# Editing a minibinder against an Actinomycetospora protein

The target was a thiamine-binding protein domain-containing protein from Actinomycetospora.

Target sequence: MDKYRVLLMTDLTRLDDDGLADLYERLTEIGGVPTVPSGVLEVTGTTKATDAREAVAEVGRVLENALTAMNRPCRVIGVQAGEVPTPRA

Starting minibinder: SSSSSRILLGVTFPVEVEEDGEPVRRTRAVFRYVDEGEDEEEVAAELREQAEEMAEQFGSADPELEFEEEQ

Predicted structure:
């Protein structure tokens, strides 16, 4: 398995600071970092997977579950993924 | 809500990135879900253009593009 960094771009708007903090807490298993660079939610996460597609599916599942739990479901409109090195011990 | 079996189209390609001051060749990818009613061929064309633009930004000429489908 290799480590992948995944960027999910969504259509979710109007997420305030309390919402961002809540989402951050729910994304810890993928090291998720939510931001709103143009007022629309973007999330970066990291996971180990056999390929980029699997990494995207896993990070996407975690985000969808988190947003559903917050009653803020959204649509993922774009995804970027890249292989990253495993950190040195 | 149930996990969807949405079609996930993607393009993967190698790029050179800097890690600890050294160039390293890594795999990059762009993906998009194809929603019901969208034209899969149009989405694939958009992904190809996006991937080629990203590869040029990393200085890759003639990147090796691979398309993937998820059922």
């Amino acid at each position: 398995m290799d480590k992948y960094r995944v960027l999910l771009m969504t259509d979710l708007t109007r997420l305030d600071d309390d919402g961002l903090a809540d989402l951050y807490e729910r994304l810890t298993e993928i090291g998720g970092v939510p931001t709103v660079p143009s007022g629309v939610l973007e999330v970066t996460g990291t996971t180990k997977a056999t390929d980029a597609r699997e990494a995207v599916a896993e990070v996407g599942r975690v985000l969808e579950n988190a947003l559903t739990a917050m009653n803020r479901p959204c649509r993922v409109i774009g995804v970027q993924a890249g292989e990253v090195p495993t950190p040195r011990a | 809500s149930s996990s969807s079996s949405r079609i996930l189209l993607g393009v993967t390609f190698p790029v050179e990135v800097e890690e600890d001051g050294e160039p390293v060749r890594r795999t990059r990818a762009v993906f998009r879900y194809v929603d019901e009613g969208e034209d899969e061929e149009e989405v694939a064309a958009e992904l190809r253009e996006q991937a080629e633009e990203m590869a040029e930004q990393f200085g890759s000429a003639d990147p090796e593009l691979e398309f993937e489908e998820e059922q």

All structures and outcomes here are a model's predictions, plausible but untested by experiment.

## 1. V30W

V30W was predicted to impair binding. V30, on the binder's second strand, had only grazed the target's V79 and Q80, and with tryptophan there the binder could not be placed reliably. The bulky ring may have crowded the neighboring backbone hydrogen bonds that paired this strand with the target. The starting design remained the incumbent.

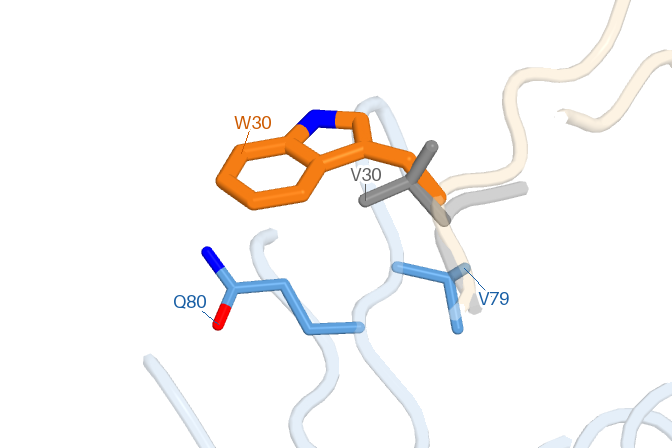
V30W beside target V79 and Q80, with the old side chain gray, the new one orange and target residues blue. These views use one predicted model apiece and draw its polar contacts as dashes; the discussion ignores those that don't recur across predictions.

## 2. V30E/D35N/E70D

Computed binding went down with V30E/D35N/E70D, and the variant was dropped. The binder's loop residue D35 had formed a salt bridge with target R75, and E70, on the third strand, another with target R53. Neutralizing one acid and shortening the other could have weakened both, though the new complex was too uncertain to tell, and V30E may have contributed.

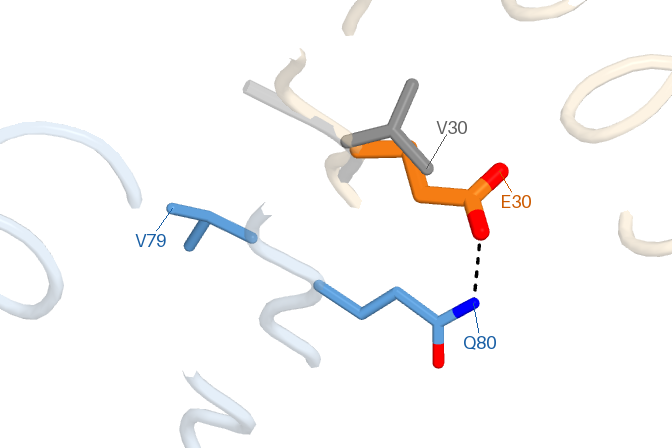
V30E beside target V79 and Q80.

## 3. S1H/V30Y/M54Q

S1H/V30Y/M54Q was expected to hurt and was not kept. The binder's S1 had no lasting partner, while M54, on its helix, lightly touched target Q80. No dependable complex emerged. All three replacements of V30 had now appeared in poorer variants, suggesting that compact valine suited the spot, although only tryptophan was tested alone.

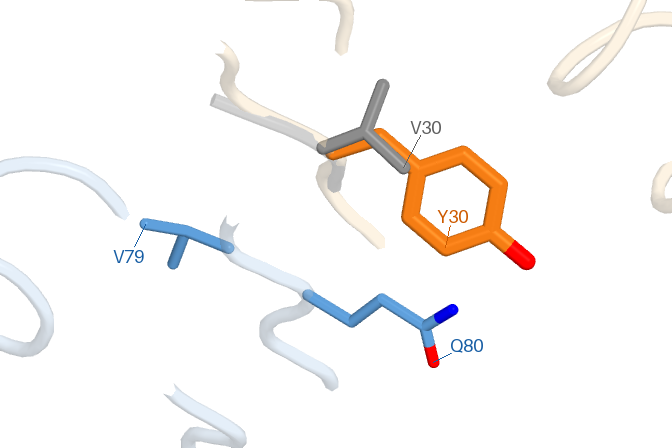
V30Y near target V79 and Q80.

## 4. R28Q

R28Q was predicted to improve binding, and this variant became the incumbent. On the second strand, arginine had skimmed the target's A81 and G82; glutamine did likewise and also brushed E83. Elsewhere, binder R6 came close to target R75, a pairing of like charges. These small shifts did not explain the gain.

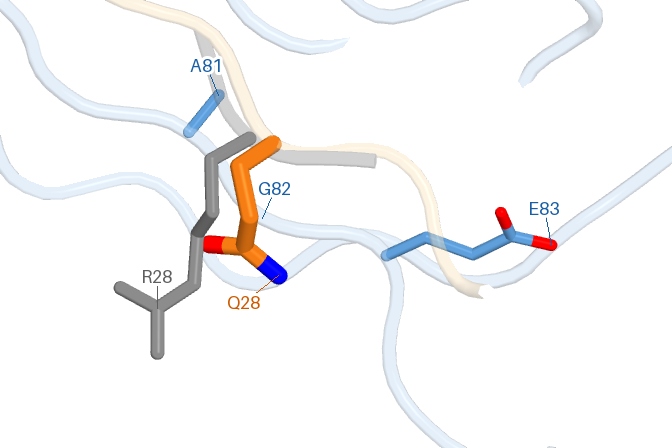
R28Q alongside target A81, G82 and E83.

## 5. E68D

With E68D, computed binding went up, and the edit was carried forward. This third-strand position formed a salt bridge with target R53 both before and after. Aspartate is one carbon shorter and less flexible than glutamate, so it may have held the same partner with less loss of freedom.

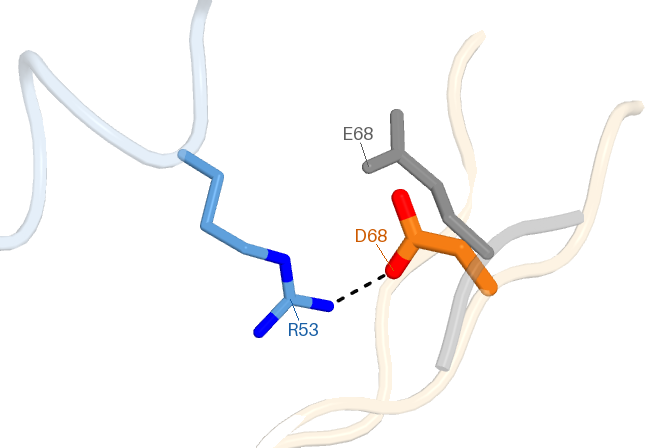
E68D next to target R53.

## 6. E38V

The E38V variant was predicted to bind more tightly and took over as incumbent. Neither side chain at this loop position made sustained contact with the target, but binder Y33 now rested against target V79. Any benefit was probably indirect, perhaps through a change in how the binder sat.

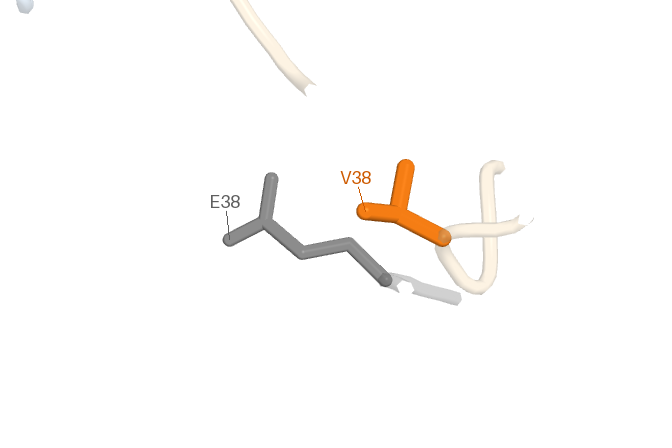
E38V, with the old binder laid onto the new pose and no target residue near enough to draw.

## 7. L8Y/R26T

L8Y/R26T was predicted to diminish binding sharply, so the incumbent stayed. The binder's L8, on the first strand, had leaned on target R53 and hydrogen-bonded to it through the backbone. Its R26, on the second strand, had lain against target E83 in a salt bridge. Threonine cannot supply that charge, and tyrosine may have crowded R53, but no reliable structure separated these possibilities.

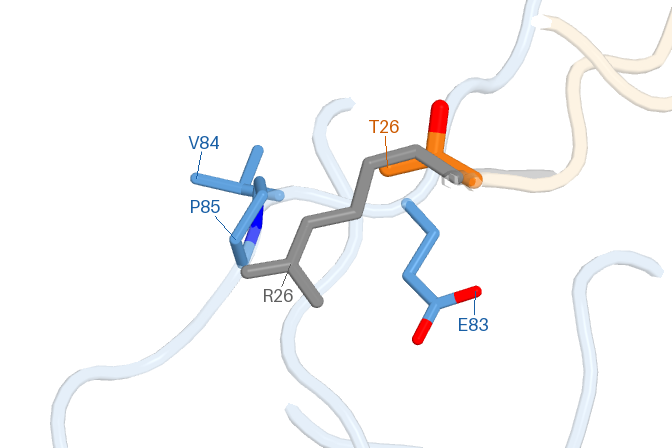
R26T with target E83, V84 and P85.

## 8. R26H/A29V

Computed binding fell steeply with R26H/A29V, which was discarded. Binder R26 had paired with target E83, and binder A29 had shared a backbone hydrogen bond with target A81. The new arrangement was unresolved. Histidine, shorter and mostly neutral, was probably a poor substitute in the salt bridge, while valine may have been too bulky where the strands met.

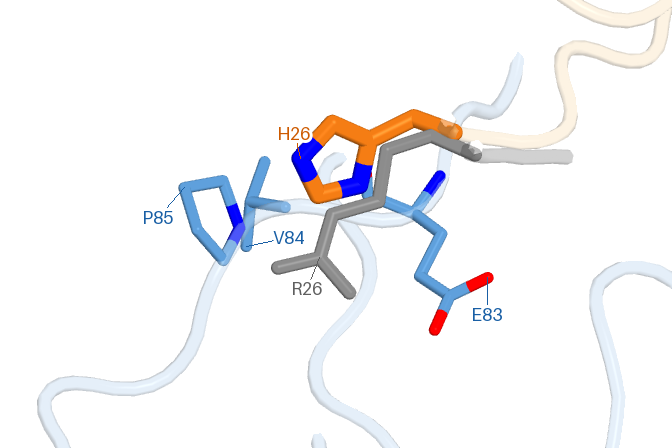
R26H near target E83, V84 and P85.

## 9. E40L/E70S

E40L/E70S was expected to help, and both edits were kept. Position 40, on the binder's helix, had no steady partner either way. At position 70, glutamate had by now only rested against target R53, whereas serine hydrogen-bonded to it. Binder R32 also gained contact with target I77, while Y33 lost its contact with target V79. The new hydrogen bond was a plausible contributor, but neither edit was tested alone.

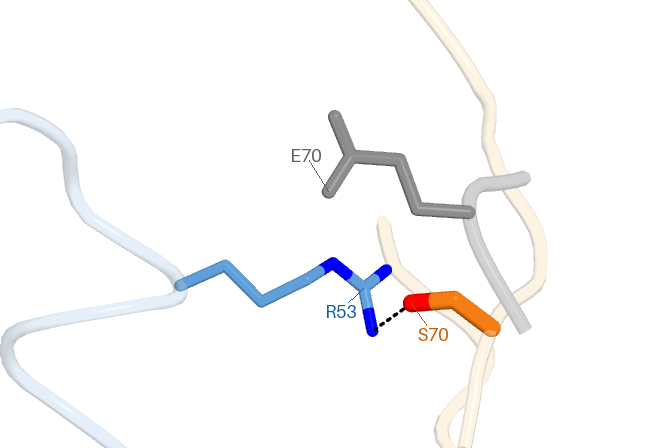
E70S beside target R53.

## 10. R6E/R32V/S70D

The R6E/R32V/S70D variant was predicted to bind far more weakly and was set aside. Reversing a charge near target R75 might look attractive, but binder R6, in a loop, had also lain against that arginine and hydrogen-bonded to the backbone of target V76. Glutamate cannot donate such a bond. The other edits put R32's contact with target I77 and S70's bond to target R53 at risk. With no trustworthy complex, the cause stayed open.

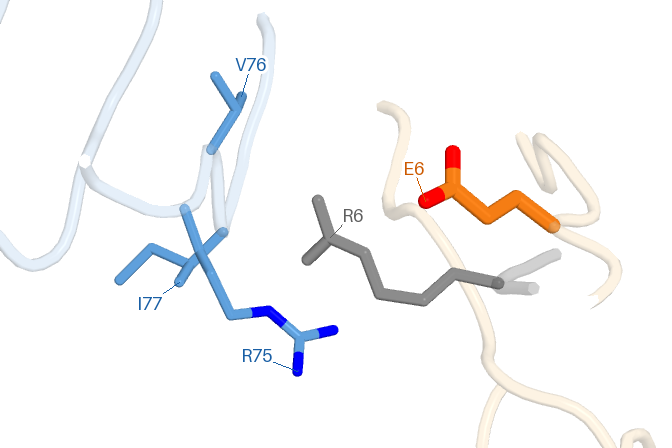
R6E with target R75, V76 and I77.

## 11. R26N/A29V/F31N

R26N/A29V/F31N was predicted to impair binding severely, leaving the incumbent in place. Binder F31 had nestled against the target's helical A52, R53 and V56 and its strand residue V79. Small, polar asparagine would probably cover that largely nonpolar patch poorly. The variant, which had no clear docking position, also removed the charge facing target E83 and enlarged the residue paired with target A81.

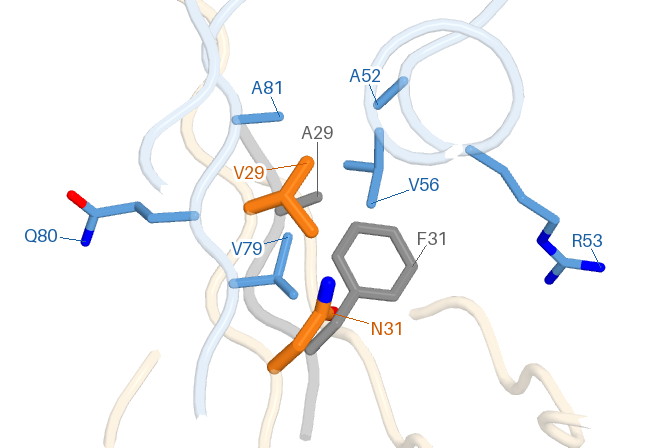
F31N and A29V among target A52, R53, V56, V79, Q80 and A81.

## 12. S3D/V11A/D62N

S3D/V11A/D62N was predicted to boost binding, and all three edits joined the incumbent. In the binder's N-terminal loop, S3 had lacked a stable partner, but D3 formed a salt bridge with target R75. Positions 11, on the first strand, and 62, in a loop, made no lasting contact before or after, and binder L8 stopped leaning on target R53. The added charge pair was the most visible explanation, though it was not isolated.

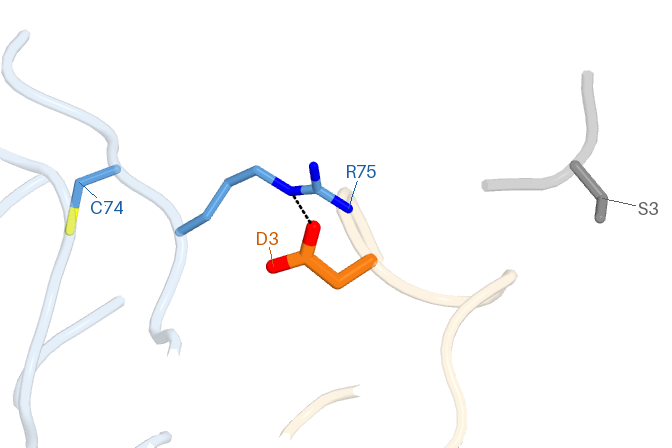
S3D near target C74 and R75, with the old binder laid onto the new pose.

## 13. S2N/E36P/E69A

Computed binding rose with S2N/E36P/E69A, making it the incumbent. The binder's loop positions 2 and 36 had no persistent target contacts, and position 69, on the third strand, only grazed target R53 as either residue. Proline may have stiffened its loop, but the contacts offered no explanation.

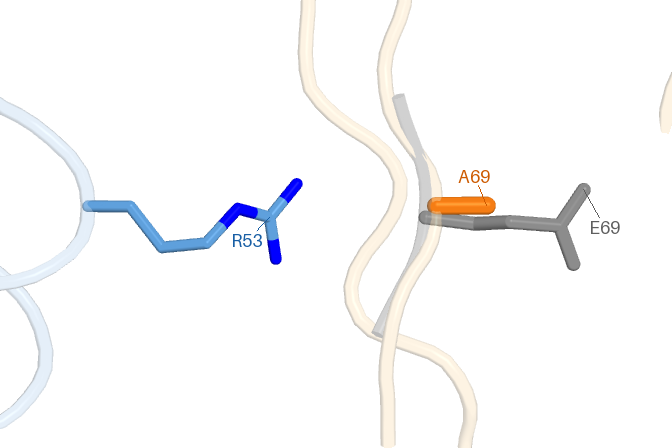
E69A beside target R53.

## 14. D3W/L8W/T27L

D3W/L8W/T27L was expected to hurt badly and was rejected. D3W removed the acid paired with target R75. Binder L8 and T27 had used their backbones to hydrogen-bond to target R53 and E83, respectively. Such bonds can survive a side-chain swap, but larger residues may have pushed the partners apart. The variant could not be docked with any certainty.

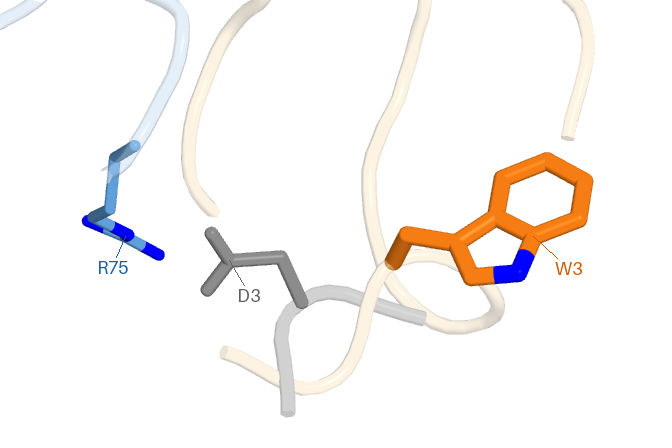
D3W near target R75, with the variant laid onto the earlier design's pose.

## 15. Q28I

Q28I sent computed binding down sharply, so glutamine stayed. It had made only glancing contact with target A81, G82 and E83, yet isoleucine left no credible complex. Those contacts did not account for so large a loss. Arginine and glutamine are both polar and unbranched near the backbone, so isoleucine's nonpolar, branched shape may have fitted poorly.

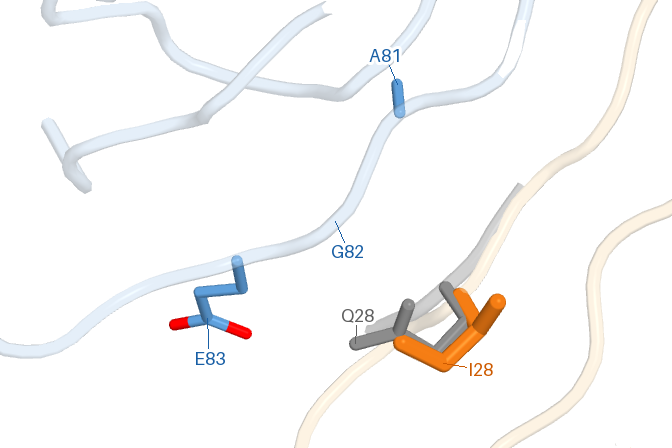
Q28I alongside target A81, G82 and E83.

## 16. F31D

F31D was predicted to diminish binding greatly and was not adopted. Phenylalanine had covered target A52, R53, V56 and V79 while its backbone bonded to V79; with aspartate, the binder found no convincing placement. This single edit suggested that the patch needed nonpolar bulk, and that an acid could not compensate even with R53 nearby.

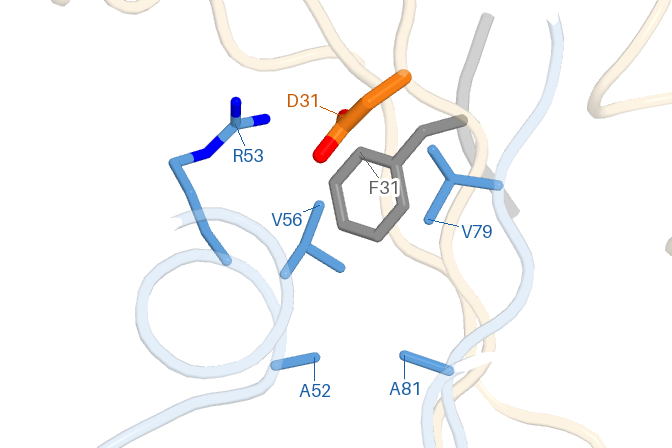
F31D with target A52, R53, V56, V79 and A81.

## 17. L8K/E19Y/R32K

Much weaker binding was predicted for L8K/E19Y/R32K, and the incumbent held. Binder L8 had bonded to target R53 through its backbone, first-strand E19 had touched target P85, and R32 had rested on target I77. Lysine at position 8 might have repelled R53, but three simultaneous edits and an uncertain structure prevented assigning blame.

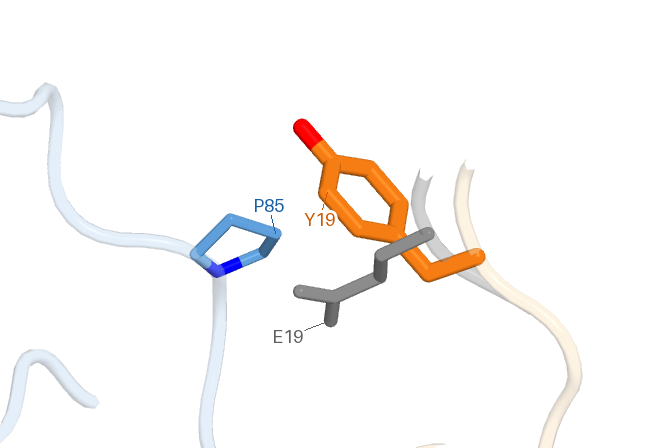
E19Y near target P85, with the variant laid onto the earlier design's pose.

## 18. D68S

D68S left computed binding essentially unchanged, and aspartate was retained. Serine kept the backbone hydrogen bond to target R53 and replaced the salt bridge with another hydrogen bond. Together with E68D, this suggested that a short polar side chain mattered more here than charge.

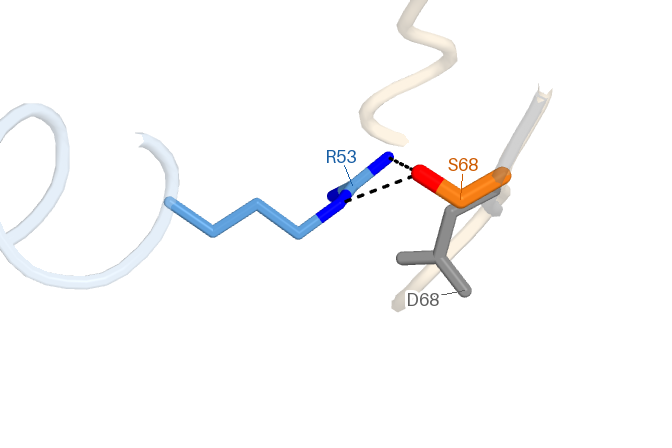
D68S next to target R53.

## The final design and what the target wants

Variant 13 was the best overall, predicted to bind far more tightly than the start through a confidently modelled interface. It carried S2N/S3D/V11A/R28Q/E36P/E38V/E40L/D62N/E68D/E69A/E70S.

Final sequence: SNDSSRILLGATFPVEVEEDGEPVRRTQAVFRYVDPGVDLEEVAAELREQAEEMAEQFGSANPELEFDASQ

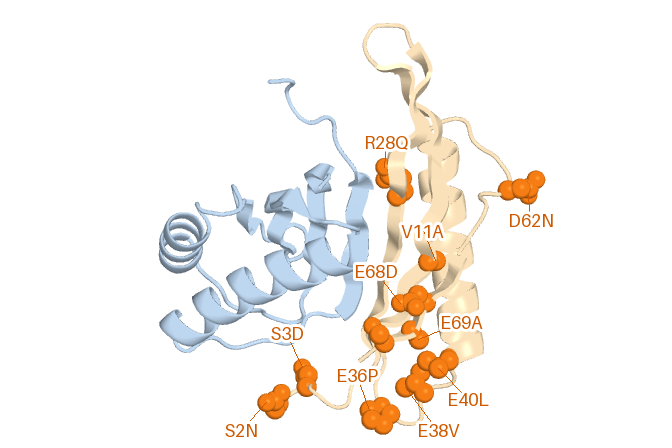
The whole final complex, with the target pale blue, the binder pale orange and side chains that differ from the start as orange spheres.

The predictions favored a binder that paired strand to strand with the target, its T27, A29, F31 and Y33 sharing backbone hydrogen bonds with target E83, A81, V79 and I77. Along that strand they favored a large nonpolar side chain at 31, compact valine at 30 and glutamine at 28. Arginine at 26, facing target E83, and small alanine at 29 also looked worth keeping, though both were changed only alongside other edits.

Two target arginines shaped much of the rest. Near R75, the favored design had acids at binder positions 3 and 35 and kept R6 despite its like charge. Near R53, it had short polar residues: aspartate at 68, where serine did about as well, and serine at 70.

The clearest things to avoid were an acid at binder position 31, tryptophan at 30 and isoleucine at 28. Combined edits also cautioned, less directly, against aromatic or positive residues at 8.